# Side-chain swaps in a nanobody against ribosomal protein S16

The target is 30S ribosomal protein S16 from Fokinia.

Target sequence: MSLKIRLARTRGKPFRIVAADVRAPRDGKFKYNLGYYNPVLNCEPSDKFKIDLEKAEFLISQGAQVSKRVAKLMSLCTEKNIIKR

Starting nanobody, numbered sequentially along the chain: QVQLVESGGGLVQPGGSLRLSCAASGFTSSTYSSGWFRQDPGKEREFVAALSAIAGYPAYADSVKGRFTISRDNAKNTLYLQMNNPKPEDTAVYYCARTKVGYNFRDPRYYDYWGQGTQVTVSS

A model of the two together, with the target as the first chain:
């Protein structure tokens, strides 16, 4: 099974961050729910999204792909935790 | 003033072993993905192994899986590559690298910090 970590649209709710089979339709079933992302125009990423970084890291270590949008969110999580600004 | 310094390279015979070290200094955090890459002259850098930033999950290129082991010692801020049963095709300059960006840690384009490299030569 080849997985991709991507955003999944939810009617009337923030996006889910999911791991799903790369062949699955974008609106189809997913294997793991890793978090959420609310794209509302507030600038603080820590208040707008949450992602299970450990689970995501594990899946990626096993060969999972990651979409550009989710990769960006993950890097913002690690940047916020690492660098005092 | 961040710096990555590789050591432990040299000449090794097939069936032997070699351990590469990468000492890191000047970094203010331990939440980087860390990796080893290698490069032949005139070629692009090739992924060898990586540890994920938070949980430290290892990933390996298929060509080295079962022979090489990546590890780190957080107290010494040092990354290691244990190279068991090396083959002539493992001959290359080996680089350590760190990234906080994008969990495509197999892709050298996502790495922000690089060492100067250490030569490993596996005799035929």
């Amino acid at each position: 099974m080849s997985l991709k970590i991507r955003l999944a649209r939810t009617r009337g709710k923030p996006f889910r961050i999911v791991a799903a089979d790369v062949r699955a339709p974008r609106d189809g079933k997913f294997k793991y729910n890793l978090g959420y992302y609310n794209p509302v125009l507030n600038c603080e990423p820590s208040d707008k999204f949450k992602i299970d970084l450990e689970k995501a890291e594990f899946l990626i270590s096993q060969g999972a792909q990651v979409s550009k949008r989710v990769a960006k969110l993950m890097s913002l999580c690690t940047e916020k935790n690492i660098i005092k600004r | 003033q961040v710096q990555l310094v590789e050591s432990g390279g040299g000449l090794v015979q097939p069936g032997g072993s070699l351990r590469l070290s990468c000492a890191a200094s000047g970094f203010t955090s331990s939440t980087y993905s860390s990796g080893w890459f290698r490069q032949d002259p005139g070629k692009e850098r090739e992924f060898v192994a990586a540890l994920s930033a938070i949980a430290g999950y290892p990933a390996y290129a298929d060509s080295v899986k079962g022979r090489f082991t990546i590890s780190r010692d957080n107290a010494k801020n040092t990354l290691y590559l244990q190279m068991n049963n090396p083959k002539p095709e493992d001959t290359a300059v080996y680089y350590c690298a760190r990234t906080k960006v994008g969990y495509n840690f197999r892709d050298p384009r996502y790495y922000d910090y690089w060492g100067q490299g250490t030569q490993v030569t596996v005799s035929s």

All structures and binding effects described here are computed predictions, not experimental findings.

## Candidate 1: A55F

The nanobody's A55, in CDR2, rests against target E54 and makes a backbone hydrogen bond to target E57. With phenylalanine here, the design is predicted to bind much more tightly, and it becomes the working design.

The ring lies against target L53, E54 and E57, the backbone bond survives, and nanobody Y57 gains a hydrogen bond to target E54. A broad aromatic face probably covers the leucine and the nonpolar stems of the glutamates as a methyl group cannot.

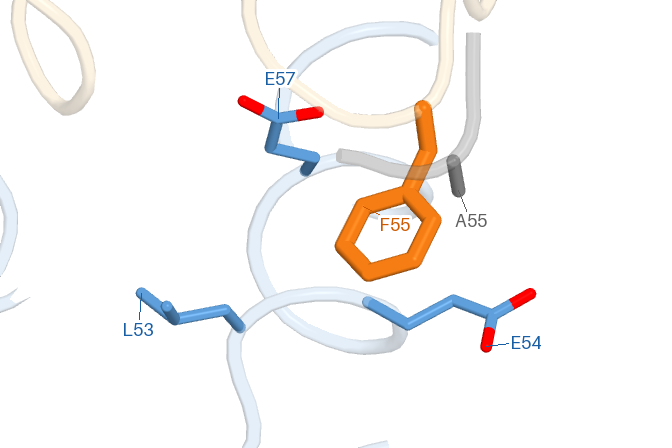
A55F beside target L53, E54 and E57, with the old side chain in gray, the new one in orange and target residues in blue. Here and below, any dashes link polar atoms that lie close in one sampled model; a bond that most other predictions lack is treated as absent in the text.

## Candidate 2: G102D

In CDR3, G102 only grazes target I60, V66, A71 and M74. Swapping it for aspartate is predicted to destabilize the complex, so glycine stays.

D102 finds no lasting partner and the nanobody shifts on the target. Its A53 loses a backbone hydrogen bond to target E57, and its V101 leaves target S75. A charged group is probably hard to accommodate beside such a nonpolar patch.

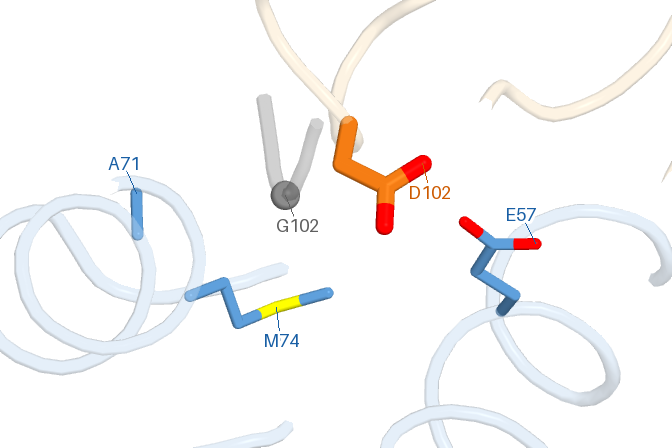
G102D with target E57, A71 and M74.

## Candidate 3: Y57K

The nanobody's Y57, in CDR2, hydrogen-bonds to target E54 and lies against target E54, E57 and F58. The lysine variant is predicted to bind far more weakly and is dropped.

K57 forms a salt bridge with target E54, and nanobody I54 picks up target I83, but the ring's packing is gone. An exposed charge pair seems a poor trade for that broad contact.

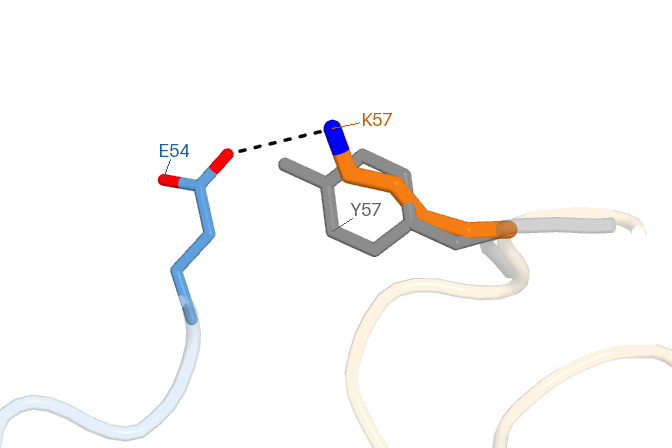
Y57K near target E54, with the old nanobody laid onto the new pose.

## Candidate 4: K100T

This swap puts threonine in place of CDR3's K100, which lightly brushes target S75 and E79. The predicted effect is to destabilize the complex, and K100 is retained.

T100 just skims target T78. Elsewhere, nanobody A53 loses its backbone bond to target E57, and nanobody I54 loses contact with target T78. The lysine may offer a loose attraction to E79 or help position the loops.

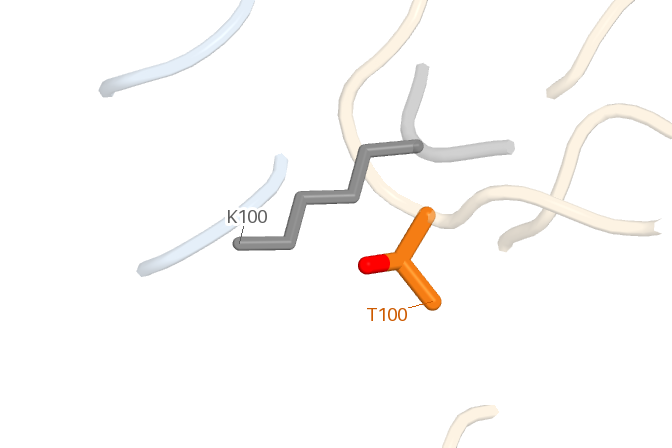
K100T, with the old nanobody laid onto the new pose and no target residue close enough to draw.

## Candidate 5: Y57F+Y103S

Two nanobody tyrosines change together. Y57 packs with target E54, E57 and F58 and hydrogen-bonds to E54, while Y103 in CDR3 leans on target A71. The pair of swaps is predicted to stabilize the complex, and both enter the working design.

F57 keeps the ring's packing without the hydrogen bond, and S103 makes only glancing contact with target I60 and V66. The hydroxyl at position 57 appears dispensable, but neither swap is tested alone, so the gain cannot be assigned to either.

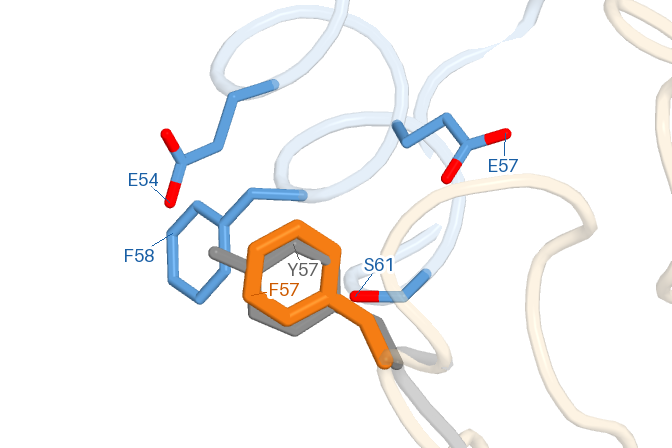
Y57F among target E54, E57, F58 and S61.

## Candidate 6: T31H

T31, in CDR1, has no persistent contact with the target in the working design. With histidine in its place, the nanobody is predicted to bind about as tightly as before, and the swap is not adopted.

H31 does reach target T78. A new contact at the edge of an interface may simply add too little to matter.

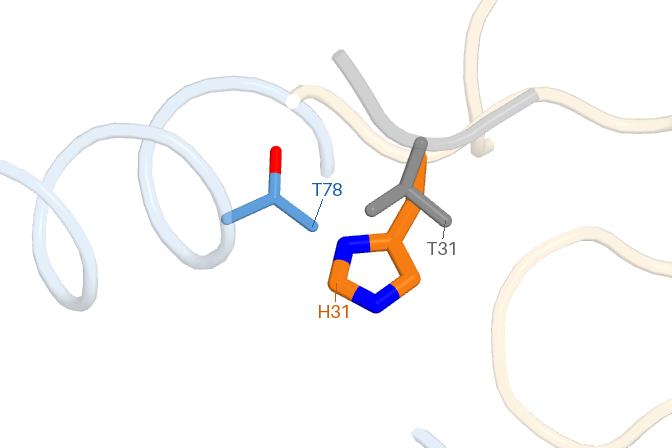
T31H next to target T78.

## Candidate 7: F55E

Glutamate replaces the nanobody's F55, which covers target L53, E54 and E57 and bonds to E57 through its backbone. This candidate is predicted to destabilize the complex severely and is set aside.

The model cannot place the variant with confidence, so its contacts are unknown. A plausible reason is that the swap both removes the ring and brings a negative charge toward the target's glutamates.

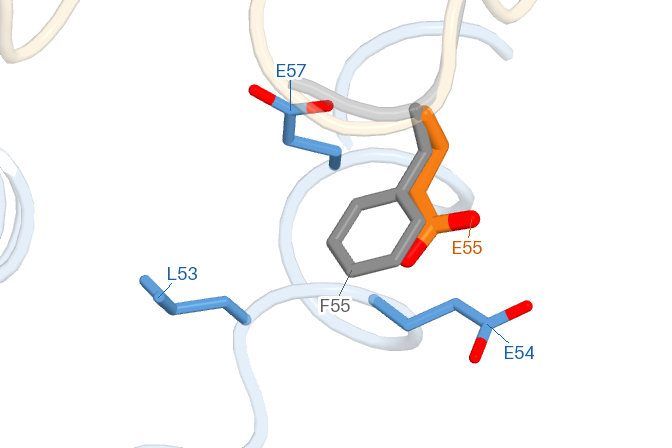
F55E with target L53, E54 and E57, the variant laid onto the earlier design's pose.

## Candidate 8: F57N

The nanobody's F57 sits against target E54, E57 and F58. Changed to asparagine, it gives a design predicted to bind more weakly, so F57 remains.

N57 has only faint contact with those residues and with target S61. As with lysine, losing the ring loses the packing, which suggests that this position needs a broad, flat side chain more than a polar partner.

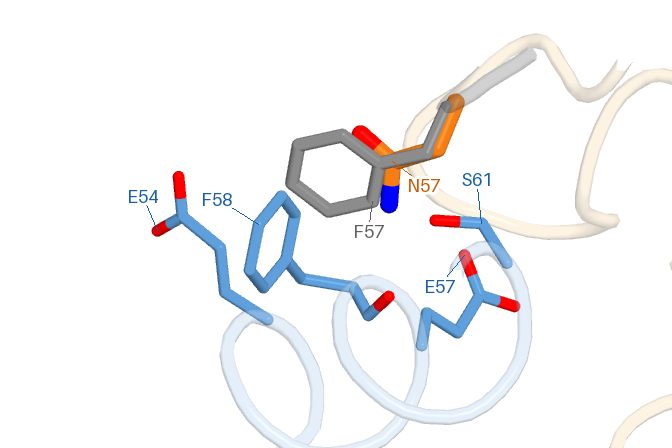
F57N among target E54, E57, F58 and S61.

## Candidate 9: F55A

Here the nanobody's F55, whose ring spans target L53, E54 and E57, returns to the original alanine. The reversal is predicted to destabilize the complex and is not carried forward.

A55 holds only the backbone hydrogen bond to target E57. Since that bond forms with either residue, the ring's packing is the likely source of phenylalanine's advantage.

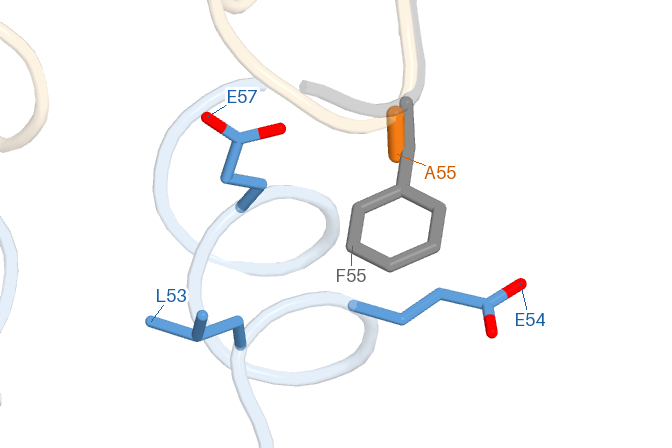
F55A beside target L53, E54 and E57.

## Candidate 10: I54K

In CDR2, I54 nestles against target L53, E57 and T78 and makes a backbone hydrogen bond to E57. With lysine, the nanobody is predicted to bind more weakly, and the working design is unchanged.

K54 keeps the backbone bond and the L53 contact but gives up the other packing, and nanobody A53 loses its backbone bond to target E57. The lysine forms no salt bridge, so its charge apparently brings nothing to offset these losses.

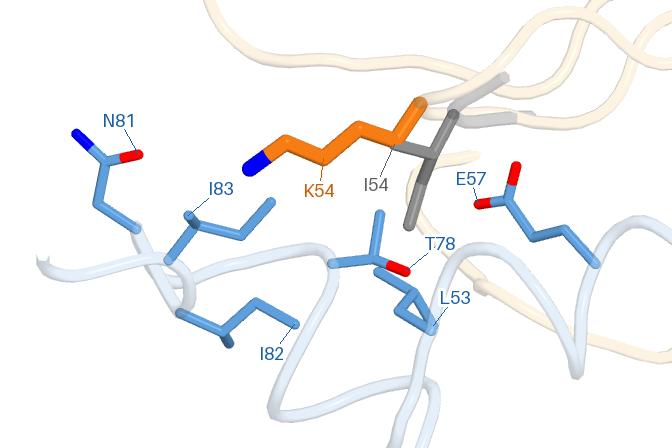
I54K with target L53, E57, T78, N81, I82 and I83.

## Candidate 11: F55L

Leucine takes the place of the nanobody's F55 and its ring contacts with target L53, E54 and E57. The result is predicted to bind much more weakly, leaving F55 in place.

L55 still touches both target glutamates and keeps the backbone bond, but it misses target L53. Being hydrophobic seems insufficient without the ring's reach and flat shape. The contacts do not explain why leucine costs more than alanine.

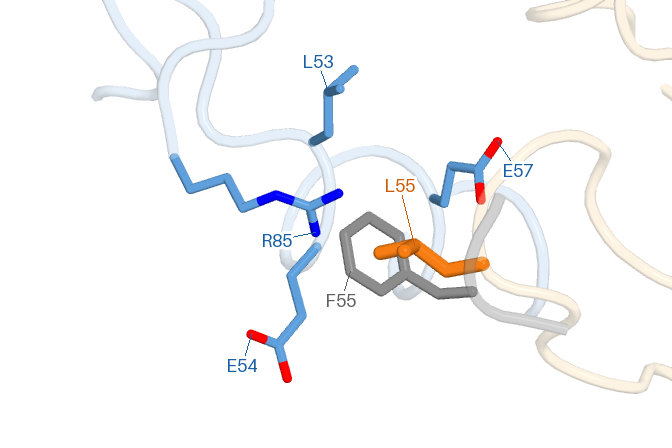
F55L with target L53, E54, E57 and R85.

## Candidate 12: I54R

Arginine now replaces the nanobody's I54, which contacts target L53, E57 and T78 and bonds to E57 through its backbone. The swap is predicted to stabilize the complex and joins the working design.

R54 keeps the L53 contact and the backbone bond, reaches target I82 and forms a salt bridge with target E79. Nanobody S103 also settles against target V66. In exchange, nanobody A53 loses its backbone bond to target E57, and nanobody V101 lets go of target M74 and T78. Since lysine carries the same charge, the benefit probably comes from arginine's longer reach and broad guanidinium group, which let it pair with E79.

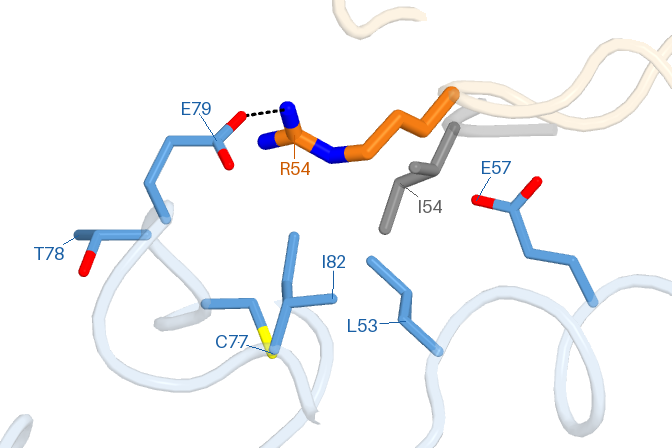
I54R with target L53, E57, C77, T78, E79 and I82.

## Candidate 13: S52T

The nanobody's S52, in CDR2, touches target E57 and hydrogen-bonds to it. A threonine here is predicted to make the design bind more tightly, and this candidate becomes the working design.

T52 preserves both interactions and adds contact with target S61, although nanobody F105 loses its own contact with that serine. The extra methyl group likely fills a small gap while the hydroxyl continues to serve E57.

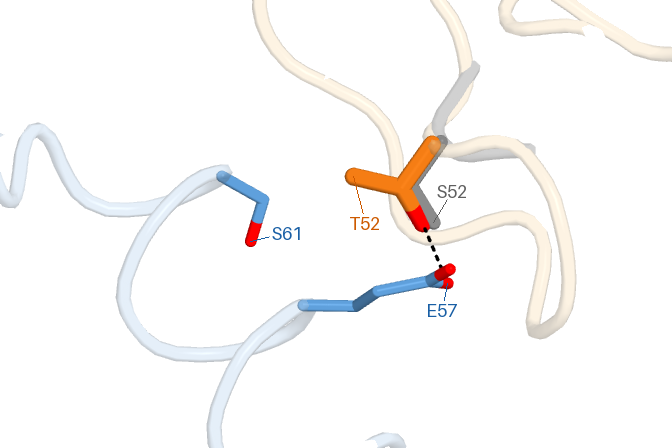
S52T beside target E57 and S61.

## Candidate 14: F105Y

In CDR3, F105 rests against target I60. Adding a hydroxyl to make tyrosine is predicted to destabilize the complex, so phenylalanine is kept.

Y105 stays against I60 and hydrogen-bonds to the backbone of target I60 and S61, but nanobody R106 loses its bonds to that same stretch of backbone. The tyrosine appears to displace a neighbor that was already serving those groups well.

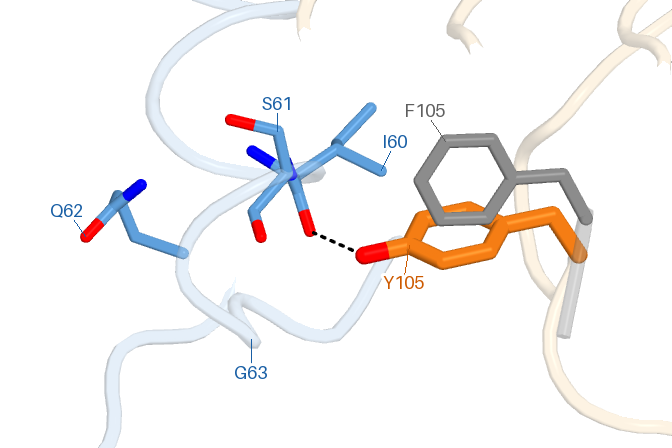
F105Y with target I60, S61, Q62 and G63.

## Candidate 15: F55Q

The nanobody's F55, still lying across target L53, E54 and E57, is swapped for glutamine. This version is predicted to bind far more weakly and goes no further.

Like leucine, Q55 keeps the glutamate contacts and the backbone bond but misses target L53. Nanobody A59 also loses touch with target S61. Glutamine is uncharged, so the large loss points to the missing ring as important even without charge repulsion.

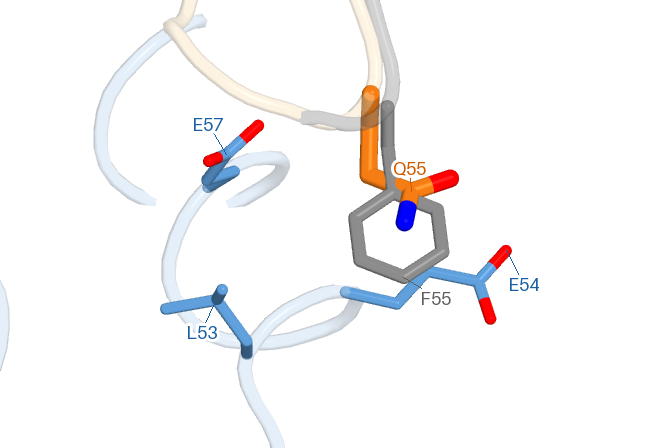
F55Q beside target L53, E54 and E57.

## Candidate 16: R54I

The nanobody's R54 contacts target L53, bonds to target E57 through its backbone and pairs with target E79. Restoring the original isoleucine is predicted to destabilize the complex, and arginine stays.

I54 regains its packing with target E57 and T78. Nanobody T31 also meets T78, and nanobody A53 recovers its backbone bond to E57, while nanobody A59 leaves target S61. The lost salt bridge seems to outweigh everything regained.

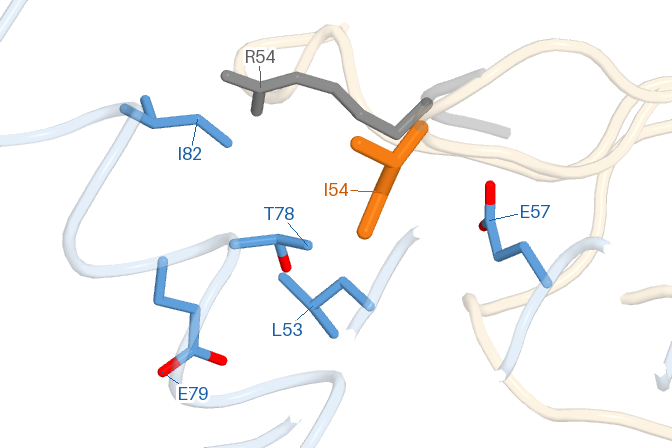
R54I with target L53, E57, T78, E79 and I82.

## Candidate 17: T31H

The CDR1 swap to histidine is repeated on the current working design, where T31 again has no regular partner on the target. It is predicted to leave binding essentially unchanged, and T31 is retained.

This time H31 makes no lasting contact either, which fits a position at the margin of the interface.

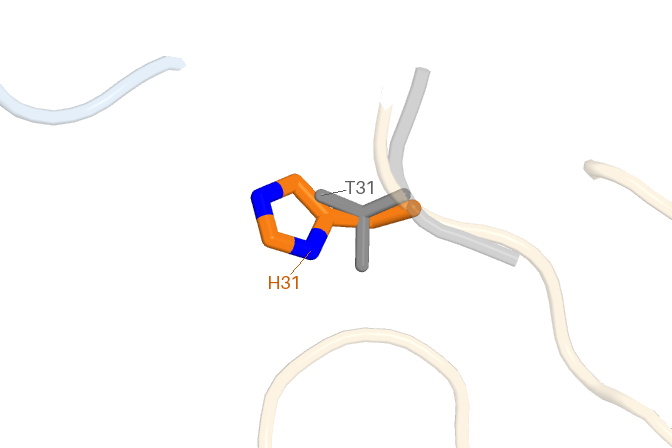
T31H, with no target residue close enough to draw.

## Candidate 18: R54Y

Tyrosine replaces the nanobody's R54, which touches target L53, makes a backbone bond to target E57 and forms a salt bridge with target E79. The candidate is predicted to bind more weakly, so R54 is kept.

Y54 holds the backbone bond and lies against target L53 and T78, and nanobody V101 also reaches T78. As with isoleucine, extra packing apparently cannot replace the pairing with E79.

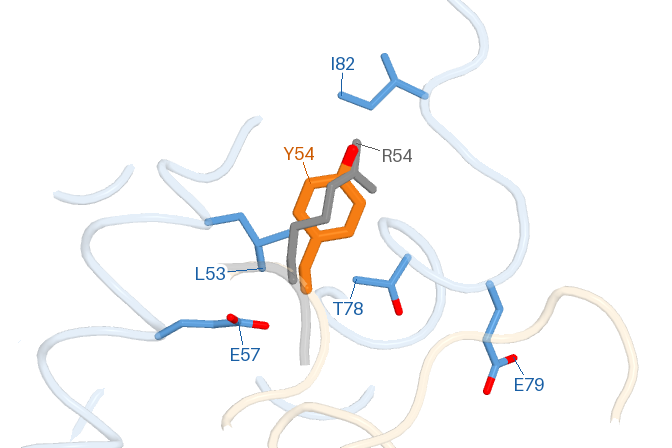
R54Y with target L53, E57, T78, E79 and I82.

## The final design

The best design overall is candidate 13, which carries S52T+I54R+A55F+Y57F+Y103S. It is predicted to bind much more tightly than the starting nanobody, and its interface is modelled with confidence.

Final sequence: QVQLVESGGGLVQPGGSLRLSCAASGFTSSTYSSGWFRQDPGKEREFVAALTARFGFPAYADSVKGRFTISRDNAKNTLYLQMNNPKPEDTAVYYCARTKVGSNFRDPRYYDYWGQGTQVTVSS

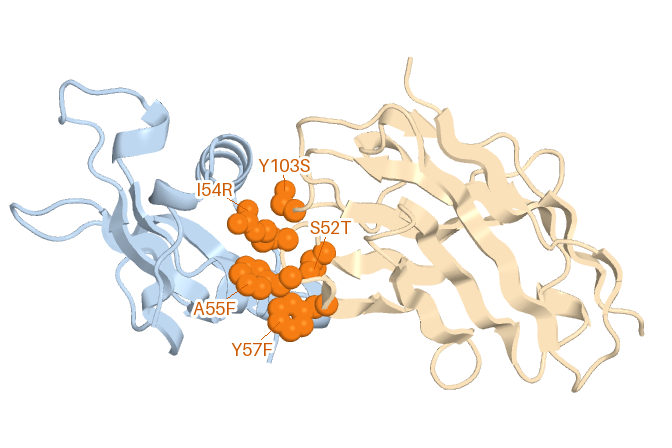
The whole final complex, with the target in pale blue, the nanobody in pale orange and the side chains that differ from the start as orange spheres.

## What this target wants from a binder

The predictions favor a CDR2 fitted closely to the target's helical surface from L53 to S61. Nanobody position 55 does best with phenylalanine, covering target L53, E54 and E57, and position 57 with an aromatic ring against target E54, E57 and F58. Position 54 favors arginine, which reaches target E79, and the backbones of nanobody residues 54 and 55 hydrogen-bond to target E57. At position 52, threonine offers a hydroxyl to E57 and a little extra bulk toward target S61, which nanobody A59 also touches.

In CDR3, the predictions favor F105 against target I60, leaving R106 free to bond to the backbone of target I60 and S61. They also favor keeping K100 and G102. S103 is supported only together with F57, and threonine and histidine fare alike at position 31.

They argue against replacing the rings at nanobody positions 55 and 57 with non-aromatic side chains, even a lysine at 57 that gains a salt bridge. They also disfavor acidic residues at positions 55 and 102, lysine as a stand-in for arginine at 54, and a hydroxyl at 105 that takes over its neighbor's hydrogen bonds.